Side-chain swaps in a minibinder against a Bet v I/major latex protein domain

A tyrosine on a strand of the target, a Bet v I/major latex protein domain-containing protein from Brassicales, marked the site, together with a nearby phenylalanine and arginine. The binder was a helical miniprotein of 92 residues. All structures and binding effects described here were computed, and none was measured in a laboratory.

Target sequence: MAQMAKSMIEVEINVSADKIFQAIKATSRSVPKLSPEKILSVEEQFGGDCKGTKNWTLSVDGKVEKMKERVEIDEENKSMTVFVYDGDVMENYSSFTCNLQIIPKLHGRSVARWSWEYEKLHSDSPAPNKYMDFAVYLTKDIETNLLKKT

Starting binder: MTPEEKRRAKAAVLRRVQAGRRRRRRVLERAERRGARFTPEQLARYKELGVEIRLLAIEIHFAPPESGEEAELFRQFQTALEEAIEILRSAQ

Here is the predicted structure of the unmutated complex.
Amino acid sequence: MAQMAKSMIEVEINVSADKIFQAIKATSRSVPKLSPEKILSVEEQFGGDCKGTKNWTLSVDGKVEKMKERVEIDEENKSMTVFVYDGDVMENYSSFTCNLQIIPKLHGRSVARWSWEYEKLHSDSPAPNKYMDFAVYLTKDIETNLLKKT
Amino acid sequence: MTPEEKRRAKAAVLRRVQAGRRRRRRVLERAERRGARFTPEQLARYKELGVEIRLLAIEIHFAPPESGEEAELFRQFQTALEEAIEILRSAQ
């Protein structure tokens, strides 16, 4: 029986939770500038049934991938949930959702907790390791760029 | 409606969405066990319906509870889901 699977990683960050959350929250304005080798472009859809969705072009494991998503932001808990509905990701999954929660730590530090919930489309679909690697690299790129501005 | 009533109504609709997705998953598992194969046309349409179903589920999540918008989105979800299931059942 195909079931929902879960994966989780945590990335240590030497930037305050407020700084990193604000940078990631403003994705169409900030993240392409903070991680240009990983985020090649983003377009936001306006009007029609797809209003509020974003079309991303990303560099994942050295290959160009497209992804369509809609995000839910929880300001209070410094959390974002990304609902993916189309793109290269969906060649292997019938459902793919990513959550990012930023956890504040002492001395101007934080942790990015990335988690995925997914359902494999095929019995031989891989675990989402390349997307987990992408999240780690993205987080470190953003951290590096935020530290340069301090 | 009270905020509590709105939360309960949304949860009920989302449970129906998840039940529909589980039903499609069960039909898919049965097709895989019998070694079913899709024509290129069936596969293309099934993938197109998958995008539509996923987007509709997201839109239902964001729609105001107990709204006409929510109800219409759910009807569209059911229609797309039934077509996808029919493709799975008809595959040889």

At the start, the binder's second helix laid V51, R54, L55 and I58 against that tyrosine, Y85, while I58, H61 and F62 covered target F83. From the first helix, R25 formed a salt bridge with target E119. Each mutant combined two swaps in the binder and was compared with the current lead, the best design up to that point.

Checked in silico, L to V at position 55 with F to Y at position 62 looked like a large downgrade. L55 had rested on target Y85, and F62 on target R70, E72 and F83. Valine shortens the reach and tyrosine adds a polar hydroxyl, but the mutant could not be placed reliably, so either might have been responsible.

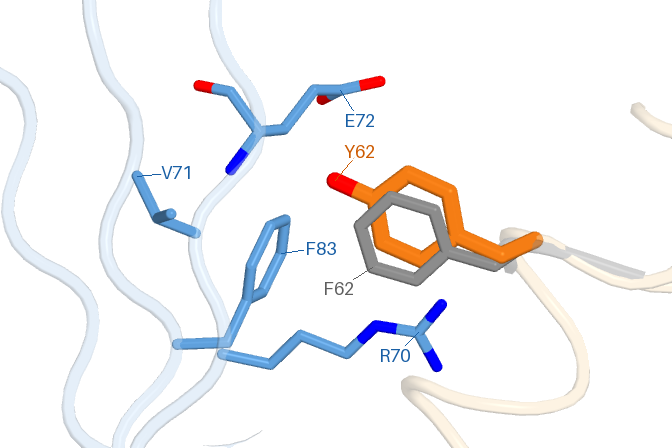
F to Y at position 62, overlaid on the earlier pose, with the old side chain gray, the new one orange and target R70, V71, E72 and F83 blue. These views use one predicted model apiece and draw its polar contacts as dashes; the text counts only contacts that most of the models share.

Carrying Q to M at position 18 and F to L at position 62, the design was predicted to be a stronger binder, and it became the current lead. Leucine kept target R70 and F83 but released E72, and binder E59 gained a salt bridge to R70. Position 18, in the first helix, made no lasting contact in either form. The new bridge may explain the gain, which could not be assigned to either swap.

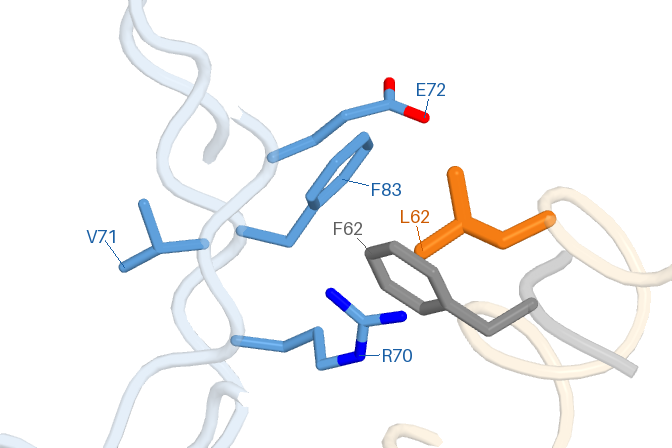
F to L at position 62, beside target R70, V71, E72 and F83.

The mutant with R to P at position 54 and L to F at position 55 lost much of its predicted affinity. R54 had hydrogen-bonded to the backbone of target Y85 and lain against Y85 and M90, with L55 also on Y85. No dependable complex emerged. Proline cannot donate that bond and tends to break helices, though the bulkier phenylalanine may also have interfered.

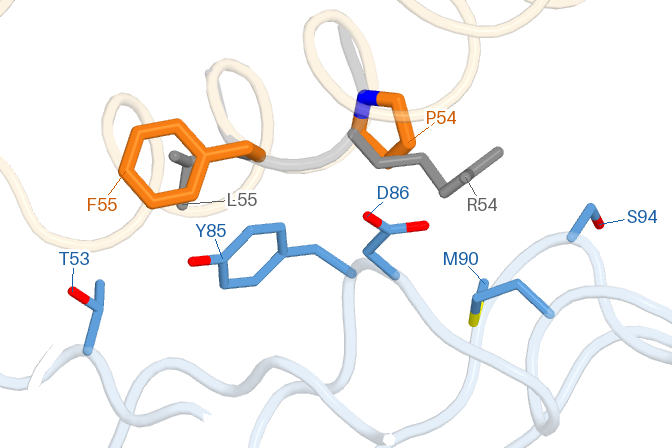
R to P at position 54 and L to F at position 55, overlaid on the earlier pose near target Y85, D86 and M90.

In simulations of the complex, the mutant with E to D at position 59 and L to Y at position 62 bound far less favorably than the current lead. Both original residues had engaged target R70, and the new arrangement was uncertain. Aspartate may have been too short for the salt bridge, and tyrosine at 62 had again accompanied a loss.

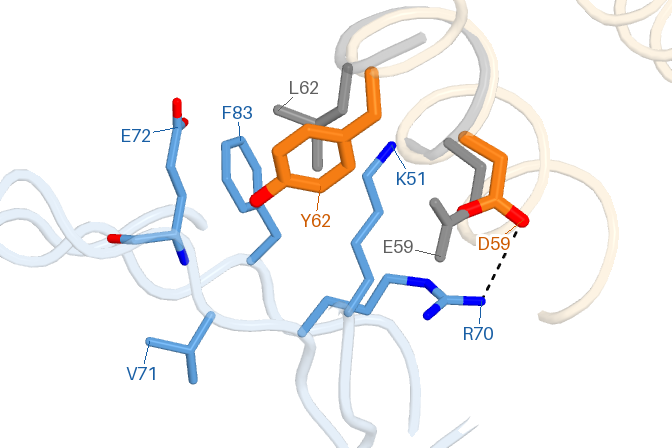
L to Y at position 62 and E to D at position 59, near target K51, R70, E72 and F83.

On computation, R to V at position 54 with H to W at position 61 appeared to be a severe downgrade, with no trustworthy binding geometry. Valine could not have supplied the arginine's hydrogen bond to target Y85, and tryptophan may have been too large where histidine had met target F83.

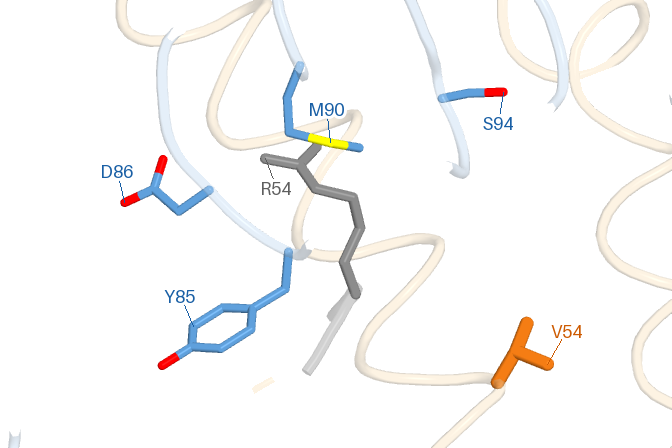
R to V at position 54, overlaid on the earlier pose near target Y85, D86, M90 and S94.

With R to K at position 21 and L to I at position 62, the design was expected to bind about as well as the current lead, which was retained. In the first helix, lysine lost the salt bridge that R21 had made with target E119. Isoleucine kept target R70 and F83 and added E72. Either both changes mattered little or they offset each other.

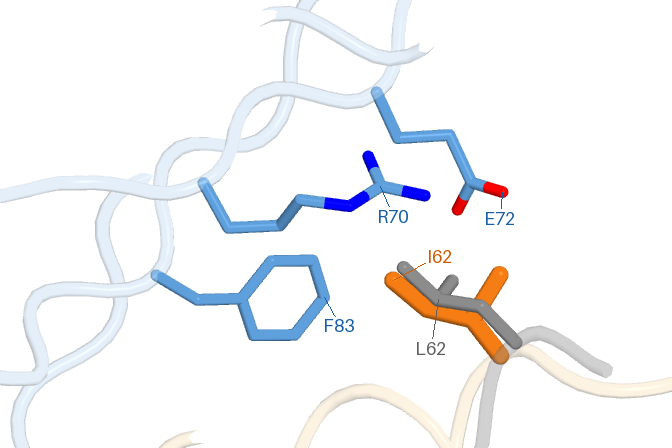
L to I at position 62, beside target R70, E72 and F83.

The mutant bearing V to L at position 51 and E to Q at position 59 suffered a large loss of computed affinity. Leucine still lay against target Y85 and D86, while glutamine gave up the salt bridge and only grazed target D49 and R70. Binder R21 and R25 gained hydrogen bonds to target S94. The larger leucine might have shifted the helix, but the contacts did not clearly account for so large a loss.

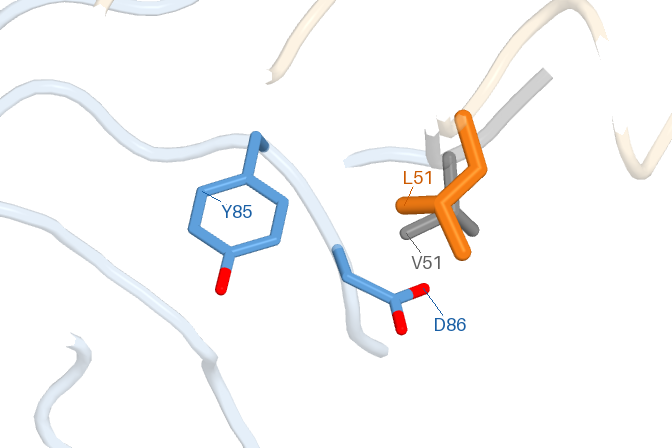
V to L at position 51, beside target Y85 and D86.

In the modelled complex, R to H at position 21 with L to R at position 62 made binding far less favorable, and the binder's placement was unresolved. Histidine is a short, mostly neutral substitute in a salt bridge to target E119. Arginine at 62 would also bring a positive charge beside target R70, where leucine had offered a nonpolar surface.

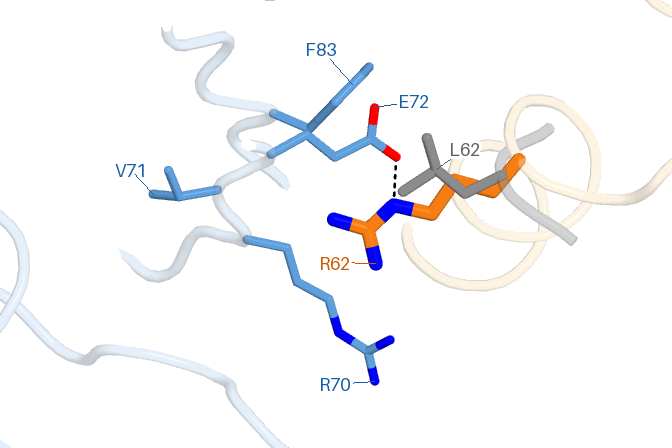
L to R at position 62, near target R70, V71, E72 and F83.

Tested in silico, L to V at position 55 with I to Q at position 58 looked like a major step down. In the current lead, L55 covered target Y85 and I58 covered target R70 and F83. The mutant gave no credible fit, plausibly because a shorter side chain and a polar one together eroded the nonpolar center of the interface.

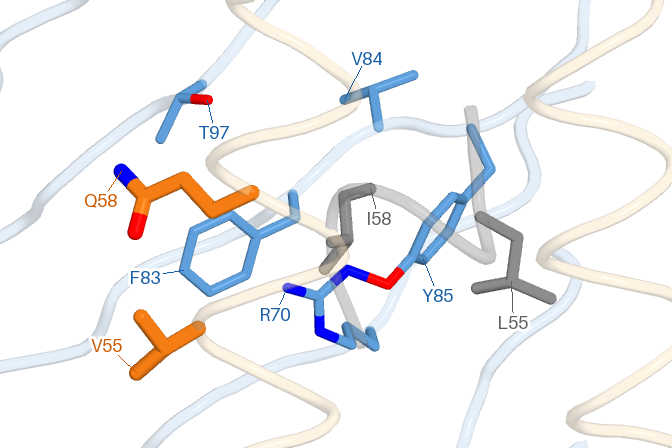
I to Q at position 58 and L to V at position 55, near target R70, F83, V84 and Y85.

Carrying H to N at position 61 and L to I at position 62, the binder was predicted to differ little from the current lead, and it was not adopted. Asparagine only brushed target F83, on which histidine had rested, while isoleucine again added target E72 to R70 and F83. Close packing at 61 therefore seemed dispensable in this setting.

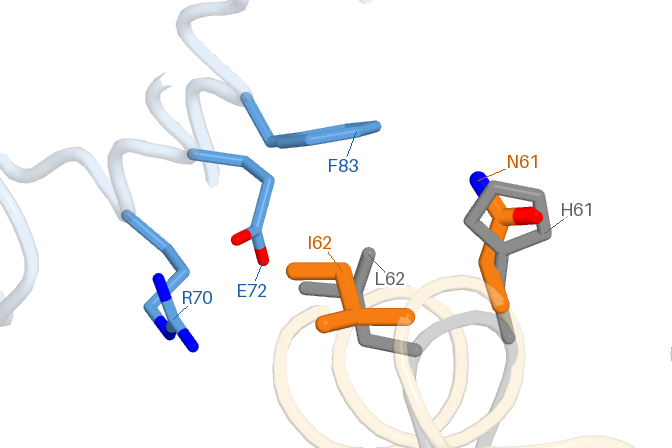
L to I at position 62 and H to N at position 61, beside target R70, E72 and F83.

The mutant with R to K at position 54 and L to F at position 62 lost predicted affinity heavily and had no well-defined position on the target. Phenylalanine had been accommodated in the starting design, so suspicion fell on the lysine. It preserves the charge but lacks arginine's reach and flat guanidinium group, which may have been needed at target Y85 and M90.

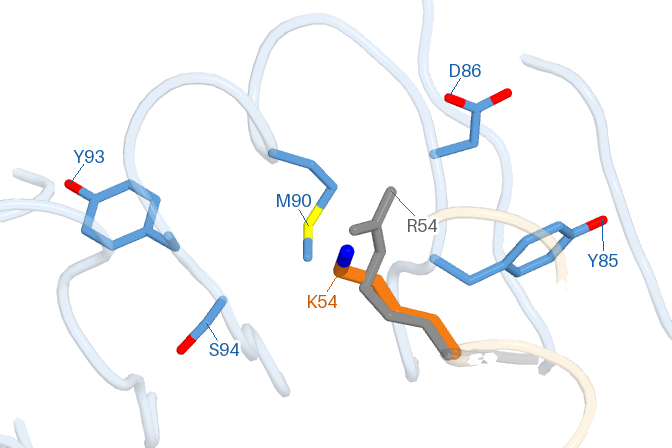
R to K at position 54, near target Y85, D86, M90, Y93 and S94.

In simulations, the mutant with R to E at position 25 and I to L at position 58 bound much less favorably, and its contacts could not be established. R25 had lightly touched target M1, A2 and E119, so glutamate may have been repelled by E119. Leucine, although equally nonpolar, branches differently from isoleucine and may have fitted target R70 and F83 less well.

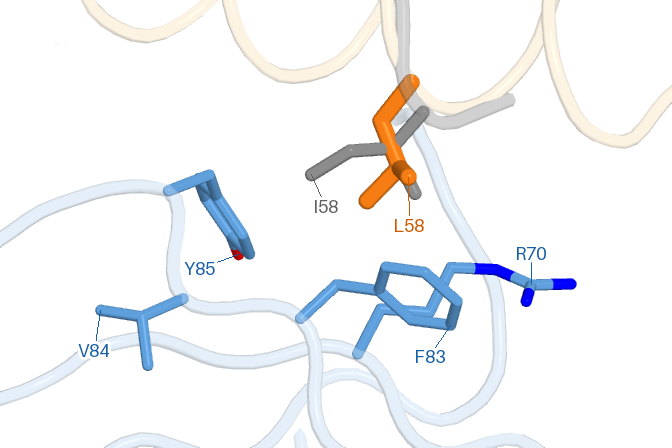
I to L at position 58, near target R70, F83, V84 and Y85.

Checked computationally, H to M at position 61 with L to Y at position 62 looked like a downgrade. Methionine maintained the contact with target F83. Tyrosine lay on target E72 and F83 but left R70, and the salt bridge from binder E59 to R70 disappeared. Disengagement from that arginine was a plausible cause, compatible with the earlier tyrosine mutants.

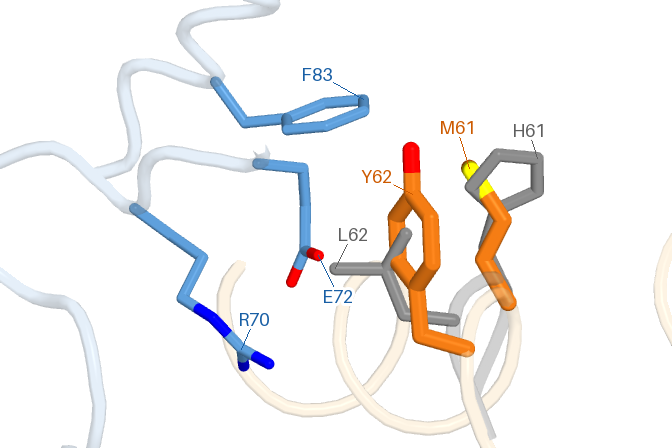
L to Y at position 62 and H to M at position 61, beside target R70, E72 and F83.

With E to R at position 29 and E to Q at position 59, the design was expected to bind more strongly, and it became the current lead. Glutamine exchanged the salt bridge with target R70 for a hydrogen bond to the backbone of target D49. Its amide can donate such a bond, as a charged glutamate cannot. Position 29, in the first helix, had no persistent contact before or after, though its charge reversal may have acted at a distance. The result suggested that leucine at 51 had been the liability when glutamine was tried earlier.

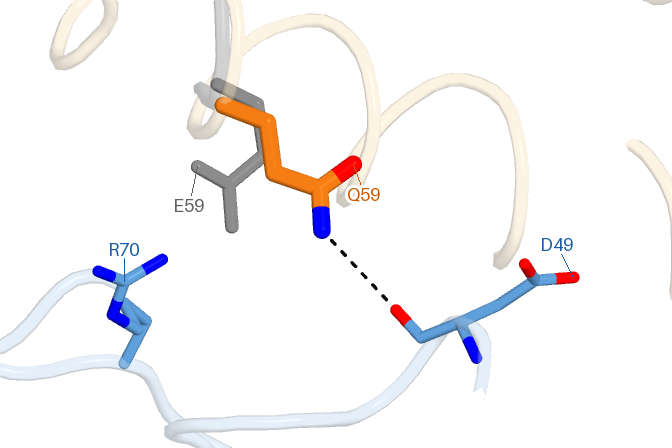
E to Q at position 59, beside target D49 and R70.

The mutant with G to R at position 50 and L to F at position 62 gained predicted affinity and took over as the current lead. Leucine had by then been resting on target R70 and E72, whereas phenylalanine also reached V71 and F83. Binder Q59 added hydrogen bonds to target R70 and the K51 backbone, and binder H61 bonded to target E72. R50 only skimmed target L121, but replacing glycine may have steadied the second helix. Since an earlier gain had accompanied the removal of F62, the ring's value may have depended on its surroundings, or the partner swaps may have mattered more.

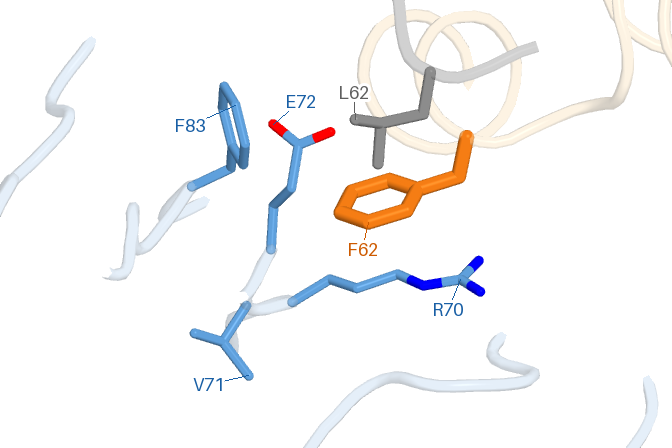
L to F at position 62, beside target R70, V71, E72 and F83.

In the simulated complex, R to I at position 50 with Q to A at position 59 made binding far less favorable. Isoleucine had no stable contact, and alanine forfeited the hydrogen bonds to target D49, K51 and R70. Binder F62 also lost target V71, and E69 in the binder's third helix lost its salt bridge to target K51. Removal of the glutamine's network seemed the likelier cause.

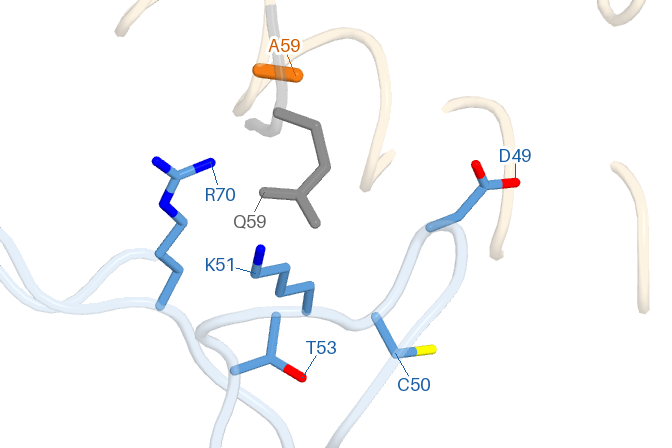
Q to A at position 59, near target D49, C50, K51, T53 and R70.

Assessed in silico, R to S at position 25 with V to A at position 51 looked like a steep downgrade. Serine lost the salt bridge to target E119, and alanine no longer reached target Y85 and D86. The hydrogen bond from binder R54 to Y85 also vanished, suggesting that one or both of the larger side chains had helped to seat this end of the interface.

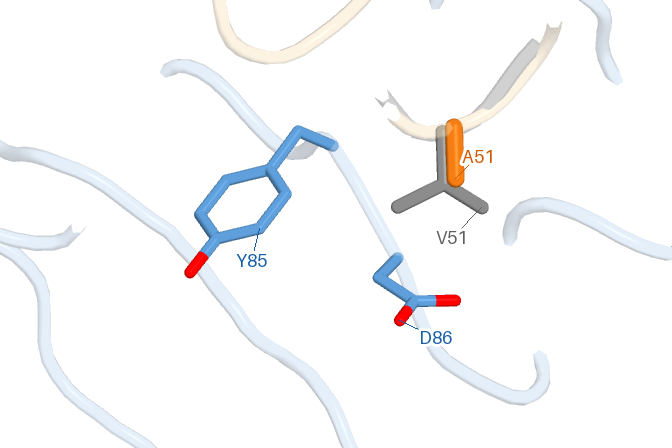
V to A at position 51, near target Y85 and D86.

Carrying R to M at position 21 and F to N at position 62, the design was predicted to be a far weaker binder, with no reliable pose. R21 had made only glancing contact with target S95, whereas F62 had spanned target R70, V71, E72 and F83. Exchanging that broad ring for a small polar amide was probably the greater cost.

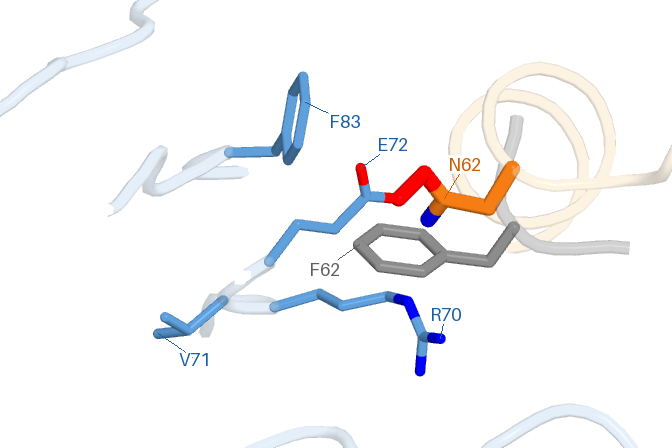
F to N at position 62, near target R70, V71, E72 and F83.

The best design overall carried Q to M at position 18, E to R at position 29, G to R at position 50 and E to Q at position 59, with phenylalanine restored at 62. It was predicted to bind far better than the starting design, and its interface was modelled with confidence.

Final binder: MTPEEKRRAKAAVLRRVMAGRRRRRRVLRRAERRGARFTPEQLARYKELRVEIRLLAIQIHFAPPESGEEAELFRQFQTALEEAIEILRSAQ

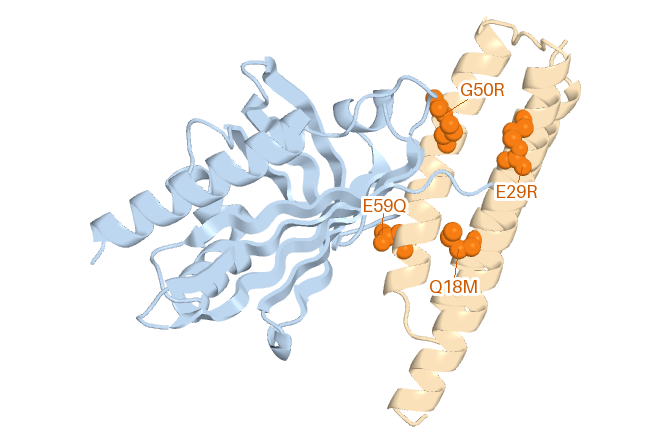
The whole final complex, with the target pale blue, the binder pale orange and the side chains that differ from the start as orange spheres.

Taken together, the predictions favored a helix with a closely fitted nonpolar face: V51 and L55 on target Y85, and I58 spanning target Y85, F83 and R70. At binder position 62 they accepted phenylalanine, leucine or isoleucine, while position 61 appeared more forgiving of a small polar residue. Around this core they favored arginine at 54 for the target Y85 backbone and glutamine at 59 for target R70 and the backbone of D49 and K51. Salt bridges from binder R25 to target E119 and from binder E69 to target K51 completed the site.

The predictions disfavored every mutant that replaced R54, even with lysine, or reshaped positions 51, 55 or 58. The same held for tyrosine, arginine or asparagine at 62, short side chains at 59 and removal of the arginine at 25. Because the swaps came in pairs, these preferences for individual positions remained inferences.